# Mutating a nanobody against a superoxide dismutase

Our target was superoxide dismutase from Carnobacteriaceae, possibly just one domain of it.

Target sequence: MYQVVTLFGEYEPWWFFEDWKEEIVSFEQFDSFSEANQNYHEKYIKLIGDYENYVTKKHYLTAFWNEEEKRYCEDCEDDIQLFHSIMLLKEEKPMEINHQVGSV

Starting nanobody, numbered sequentially like the target: EVQLVESGGGLVQPGGSLRLSCAASGFTSDKFYMSWVRQAPGKGLEWVAVIIGEEGGTDYVDSVKGRFTISRDNAKKSLYLQMNSLRAEDTAVYYCARNKPGGYYGDISAISVRGQGTLVTVSS

Predicted structure:
């Protein structure tokens, strides 16, 4: 099973801390990689149009942000950057894609 | 007042190792991102490594992955960078830094506090 997950919160999507699912905005599940990949790409294209800043890790974990979108953190006594993120997961985990399979 | 004091720099041959230390004082929260950044001669600041959260998530710039290890001792309020397999391109002033939570940790402008730095020279 493949999942396309969107998130909104104080962390980039790739940390997977114990409570990471609390940031989930949408969770969609697919039997095939092809359907999941198309769904991820559609969301990616929309977010690219709305946000000037983004970083992708491991091909399918992408954080998007605008510097103006922050939340005050009392523990920090400062503003925290908020991220809009999308992920394509397999069995709720990052996919391992390696162009150099078999490299020493 | 927040203070960060780096130590452990020096002259080392290529392939050698160094361990940098950073003593932090003046803050009690472990919710900040703590990082190492460096400035090579004639270049701007480059983010090197970060440690985040109570669970100690870590990330590194690609050029140091597998060679450098960031770690933290919250009881001692200390941050460390173990540097192995050093190369000439690792020569830089290394700074301990607290990233402000209001930015992406890979963005150098997210640094709110840093120390005076410790020089690492990798040369034959």
């Amino acid at each position: 099973m493949y999942q396309v997950v969107t998130l909104f919160g104080e962390y980039e999507p790739w940390w997977f801390f114990e409570d990471w699912k609390e940031e989930i905005v949408s969770f969609e599940q697919f039997d095939s990689f092809s359907e999941a990949n198309q769904n991820y790409h559609e969301k990616y294209i929309k977010l690219i149009g709305d946000y000037e800043n983004y970083v992708t890790k491991k091909h399918y974990l992408t954080a998007f942000w605008n510097e103006e979108e922050k939340r005050y953190c009392e523990d920090c006594e400062d503003d925290i950057q908020l991220f809009h993120s999308i992920m394509l997961l397999k069995e709720e985990k990052p996919m391992e894609i390696n162009h150099q399979v078999g490299s020493v | 007042e927040v203070q960060l004091v780096e130590s452990g720099g020096g002259l080392v041959q290529p392939g050698g190792s160094l361990r940098l230390s950073c003593a932090a004082s003046g803050f009690t929260s472990d919710k900040f991102y703590m990082s190492w950044v460096r400035q090579a001669p004639g270049k701007g600041l480059e983010w090197v490594a970060v440690i985040i959260g109570e669970e100690g998530g870590t990330d590194y710039v690609d050029s140091v992955k597998g060679r450098f290890t960031i770690s933290r001792d919250n009881a001692k309020k200390s941050l460390y960078l173990q540097m192995n397999s050093l190369r000439a391109e690792d020569t830089a002033v290394y700074y301990c830094a607290r990233n402000k939570p209001g930015g992406y940790y890979g963005d150098i402008s997210a640094i709110s506090v840093r120390g005076q730095g410790t020089l690492v020279t990798v040369s034959s």

Every structure and binding outcome here was computed, and none was measured.

## CDR3 and the surface around target W65

We began with Y104->R in the binder's CDR3, where the tyrosine lay against the target's E12, W14, V55 and W65. The mutation made for a far worse predicted binder, so the starting design remained the incumbent, our best so far. No reliable pose emerged, probably because a flexible, charged chain could not replace a ring on this largely nonpolar patch.

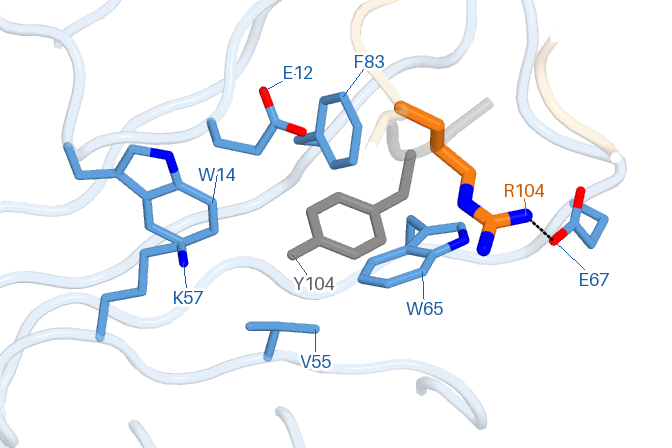
Y104->R, with the old side chain gray, the new one orange, and target residues including W14, V55 and W65 blue. Here and below, any dashes link polar atoms that lie close in one sampled model; the text follows the consensus of the predictions, so the two can differ.

Next door, G103->P replaced a glycine that only grazed target Q81. With proline, the modelled association seemed to deteriorate. The new ring met target W65 and F83, but the pose shifted, breaking binder D59's salt bridge to target K57 and binder P101's backbone hydrogen bond to target Q81. The added packing apparently did not repay those losses.

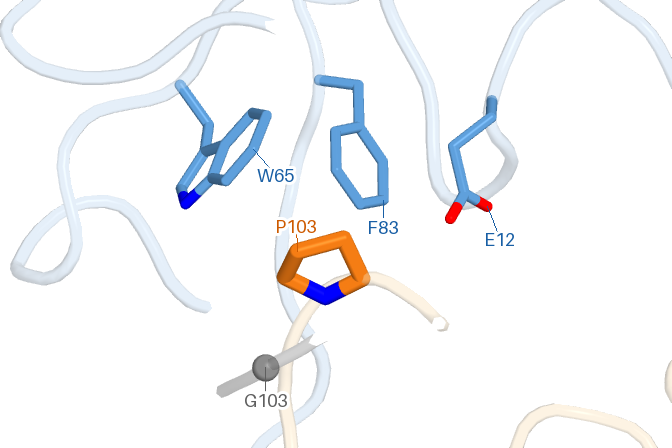
G103->P near target W65 and F83, with the old binder laid onto the new pose.

## The patches at target F17 and I80

In CDR2, I52->W replaced an isoleucine resting on the target's Y11, W15 and F17. When it was applied, predicted binding went down sharply. The binder could no longer be placed with confidence, which suggested too little room for tryptophan among those three rings.

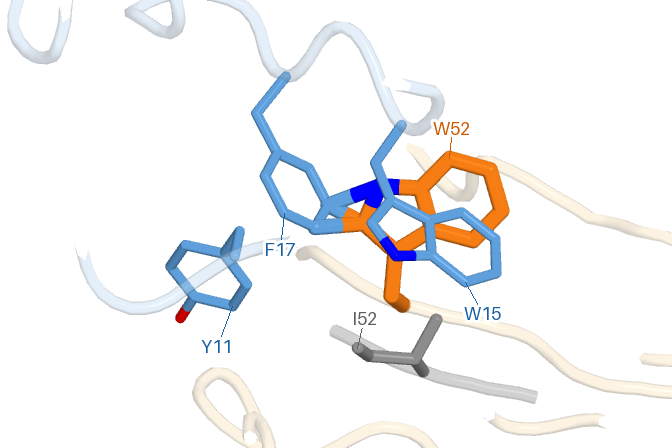
I52->W beside target Y11, W15 and F17.

Back in CDR3 came P101->R. The proline touched target C76 and I80 and paired its backbone with that of Q81. Computed affinity increased, and this variant became the incumbent. Arginine kept those contacts and added a backbone hydrogen bond to target D78, while binder D107 no longer sat close to the like-charged target E67. A positive side chain plausibly suited the target's acidic E10, D78 and D79, although no salt bridge appeared.

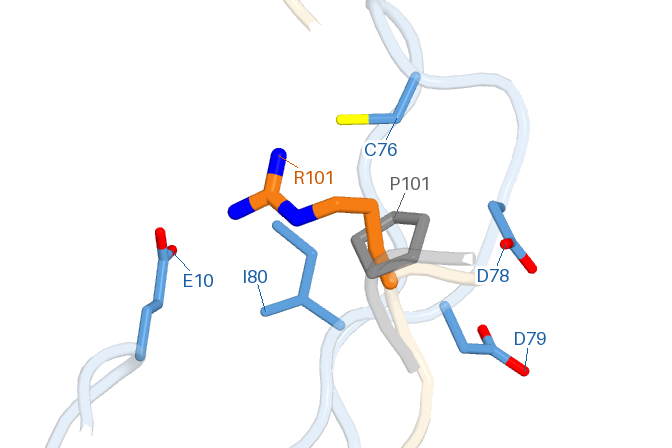
P101->R among target C76, D78, D79 and I80.

The next step, I52->L, exchanged the isoleucine on target Y11, W15 and F17 for its isomer. That made for a better predicted binder, and the incumbent now carried both L52 and R101. Leucine stayed on W15 and F17 but left Y11, which gained packing and a hydrogen bond from binder E55. Moving the branch one carbon outward may have let the two binder residues share this surface more comfortably.

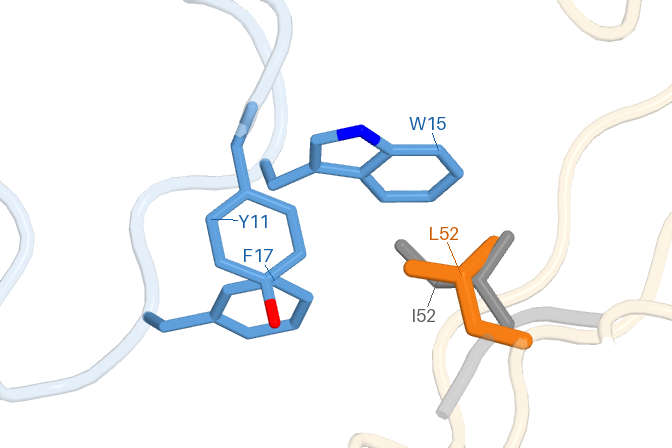
I52->L beside target Y11, W15 and F17.

## Along CDR2

E55->W then replaced the glutamate that hydrogen-bonded to target Y11 and leaned on Y11 and F17. With it, the predicted association deteriorated badly. Tryptophan preserved those contacts and even reached target D19, though binder R101 lost its bond to target D78 as other contacts formed. The local contacts did not explain so large a drop.

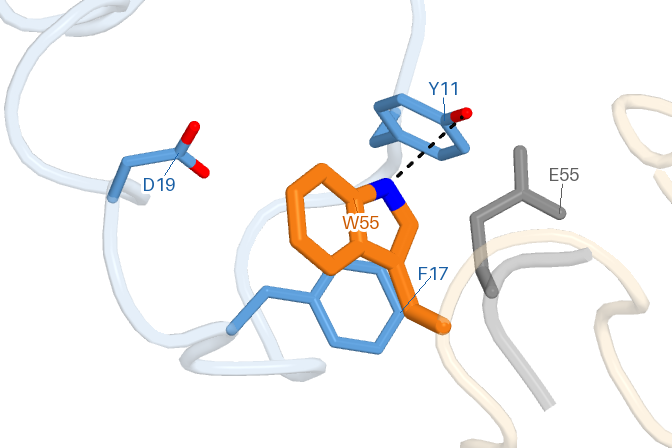
E55->W near target Y11, F17 and D19.

What about D59->E, which lengthened the binder's salt-bridge partner for target K57 by one carbon? Modelled binding went down steeply. Glutamate lay against target W15 instead of pairing with K57, and binder R101's bond to target D78 disappeared too. The bridge seemed to depend on reach as well as charge.

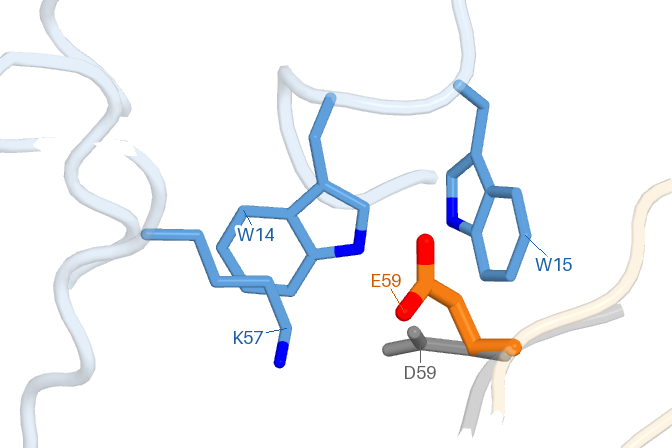
D59->E near target W14, W15 and K57.

G57->M put a side chain where the binder had only brushed target W15 and F17. Expected affinity fell far below the incumbent's. Methionine settled on both rings, but binder L52 moved from target W15 to Y11, and binder E55 lost its hold on Y11. It probably crowded its neighbours, or the loop may have needed glycine's flexibility.

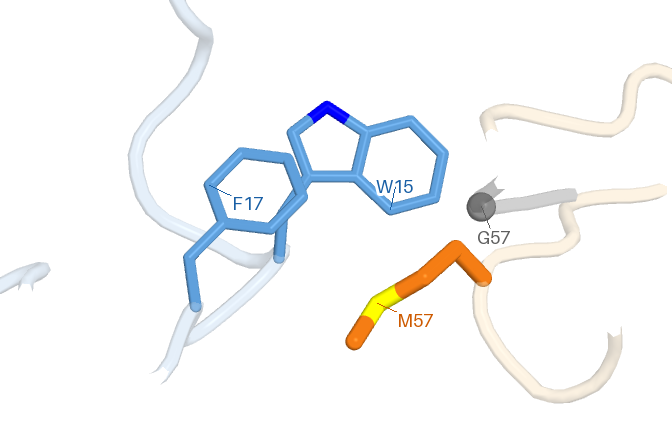
G57->M beside target W15 and F17.

D59->Y offered an aromatic ring in place of the aspartate paired with target K57. Against this target, it made for a much poorer binder in the prediction. There was no trustworthy pose to inspect, but tyrosine could not supply a salt bridge, so both substitutions here pointed to a need for the short acid.

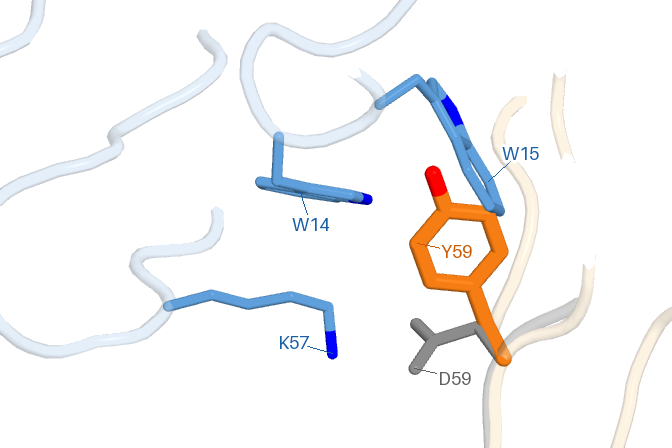
D59->Y near target W15 and K57, with the variant laid onto the earlier design's pose.

## CDR3 and neighbouring CDR1

Y104->W enlarged the CDR3 ring that by now touched target E12, W14, V55, W65 and F83. With this mutation, the computed association seemed to weaken. Tryptophan gained a hydrogen bond to E12 and kept most of the packing, but lost W14. It did less harm than arginine had, suggesting that the patch favored an aromatic ring and fitted tyrosine's shape better.

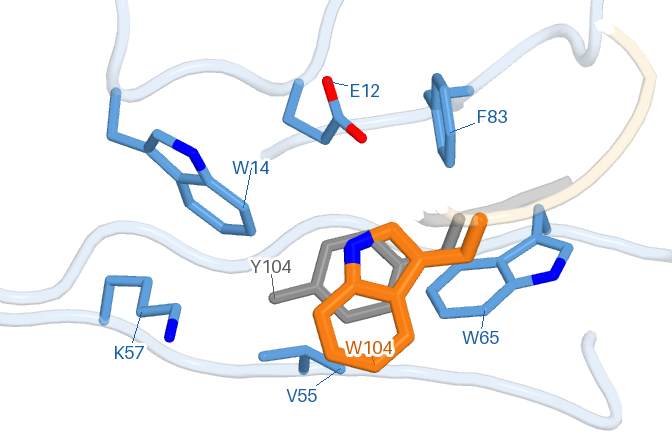
Y104->W among target E12, W14, V55, W65 and F83.

R101->L removed the charge from a residue that rested on target I80 and made backbone hydrogen bonds to target D78 and Q81. Once it was applied, predicted binding went down. Leucine retained all three contacts and added target C76, while binder E55 lost its packing on target Y11. Because the backbone bonds survived, arginine's advantage probably owed something to its charge.

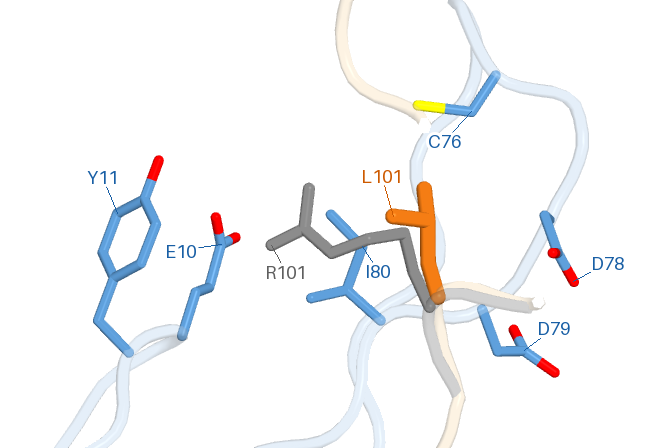
R101->L among target C76, D78, D79 and I80.

Over in CDR1, Y33->K changed a tyrosine that had bonded to target E12 in the starting design but only skimmed target Y11 in the incumbent. Modelled affinity decreased greatly. Lysine found no lasting partner, and binder G102 lost its backbone hydrogen bond to target K70. Perhaps the ring had been supporting CDR3, a role its target contacts would not reveal.

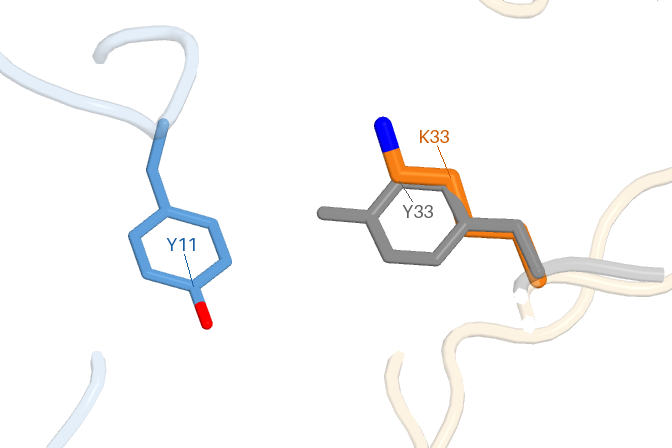
Y33->K beside target Y11.

## Within CDR3

Y104->V put a small, branched side chain where tyrosine spanned target E12, W14, V55, W65 and F83. This made for a far weaker predicted binder. No convincing pose was found. Being nonpolar was apparently not enough, since valine lacked the reach and flat face of a ring.

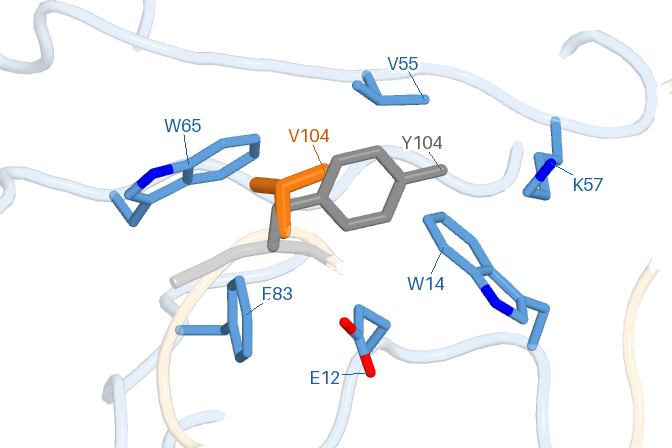
Y104->V near target W14, V55, W65 and F83, with the variant laid onto the earlier design's pose.

One residue along, Y105->H altered a tyrosine that nestled against target E12, W14 and W15 and hydrogen-bonded to W14. With histidine, the modelled association deteriorated severely. The pose became uncertain, perhaps because a smaller, more polar ring could not cover both tryptophans and still make the bond.

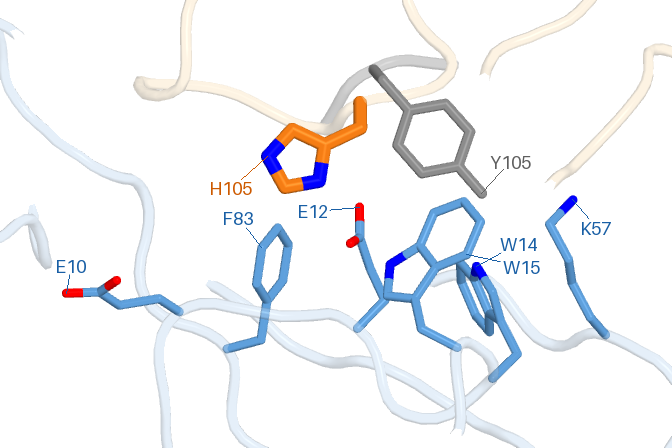
Y105->H near target E12, W14 and W15.

Y105->R replaced that same tyrosine on target E12, W14 and W15 with a long, positive side chain. Computed binding went down a long way. Arginine might in principle have paired with glutamate or stacked on tryptophan, but again no dependable pose emerged. The site seemed to need tyrosine's particular shape and hydrogen bonding.

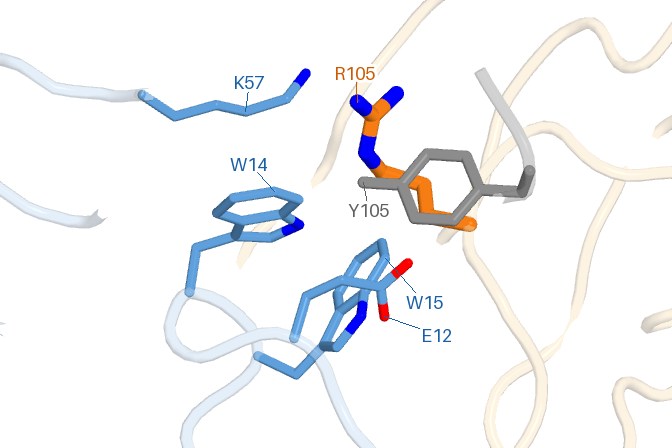
Y105->R near target E12, W14, W15 and K57.

R101->P restored the original proline, now alongside L52, where arginine touched target I80 and bonded through its backbone to target D78 and Q81. Predicted affinity dropped far below the incumbent's. Proline kept the Q81 bond and lay against target C76, D78 and I80, but lost the hydrogen bond to D78. With neither a backbone NH nor a charge, it gave up two features where leucine gave up one, which may explain the larger fall.

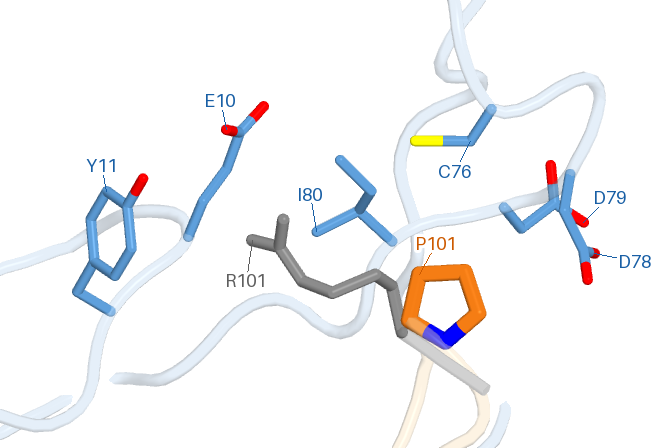
R101->P among target C76, D78, D79 and I80.

## The interface as a whole

The best design overall carried I52->L and P101->R. It was predicted to bind far better than the starting nanobody, with moderate confidence in its modelled interface.

Final sequence: EVQLVESGGGLVQPGGSLRLSCAASGFTSDKFYMSWVRQAPGKGLEWVAVILGEEGGTDYVDSVKGRFTISRDNAKKSLYLQMNSLRAEDTAVYYCARNKRGGYYGDISAISVRGQGTLVTVSS

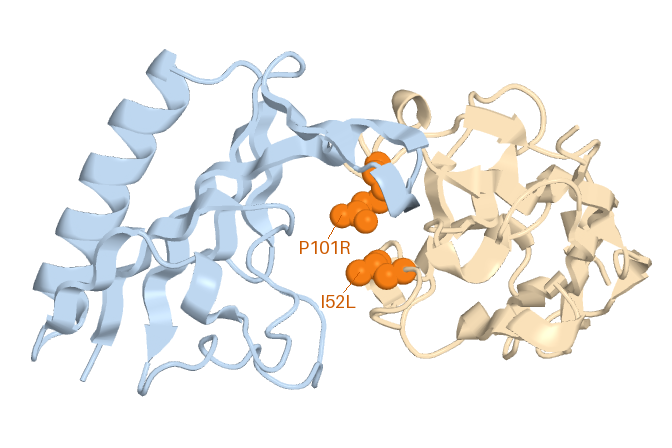
The whole final complex, with the target pale blue, the binder pale orange, and the side chains from I52->L and P101->R as orange spheres.

So what did this target want from a binder? In CDR3, the predictions favored two tyrosines: Y104 across target E12, W14, V55, W65 and F83, and Y105 against target E12, W14 and W15. They also favored backbone hydrogen bonds from binder positions 101 and 102 to the target strand from D78 to Q81. Arginine did best at 101, probably by offering both a free backbone NH and a positive charge.

In CDR2, they favored leucine at 52 against target W15 and F17, glutamate at 55 beside target Y11, and the short aspartate at 59 opposite target K57. They argued against extra bulk at binder positions 52, 55 and 57, proline at 101 or 103, and lysine in place of Y33. Even binder residues that scarcely met the target were costly to change, and added packing did not improve predicted binding when the salt bridge or the backbone bonds were lost along the way.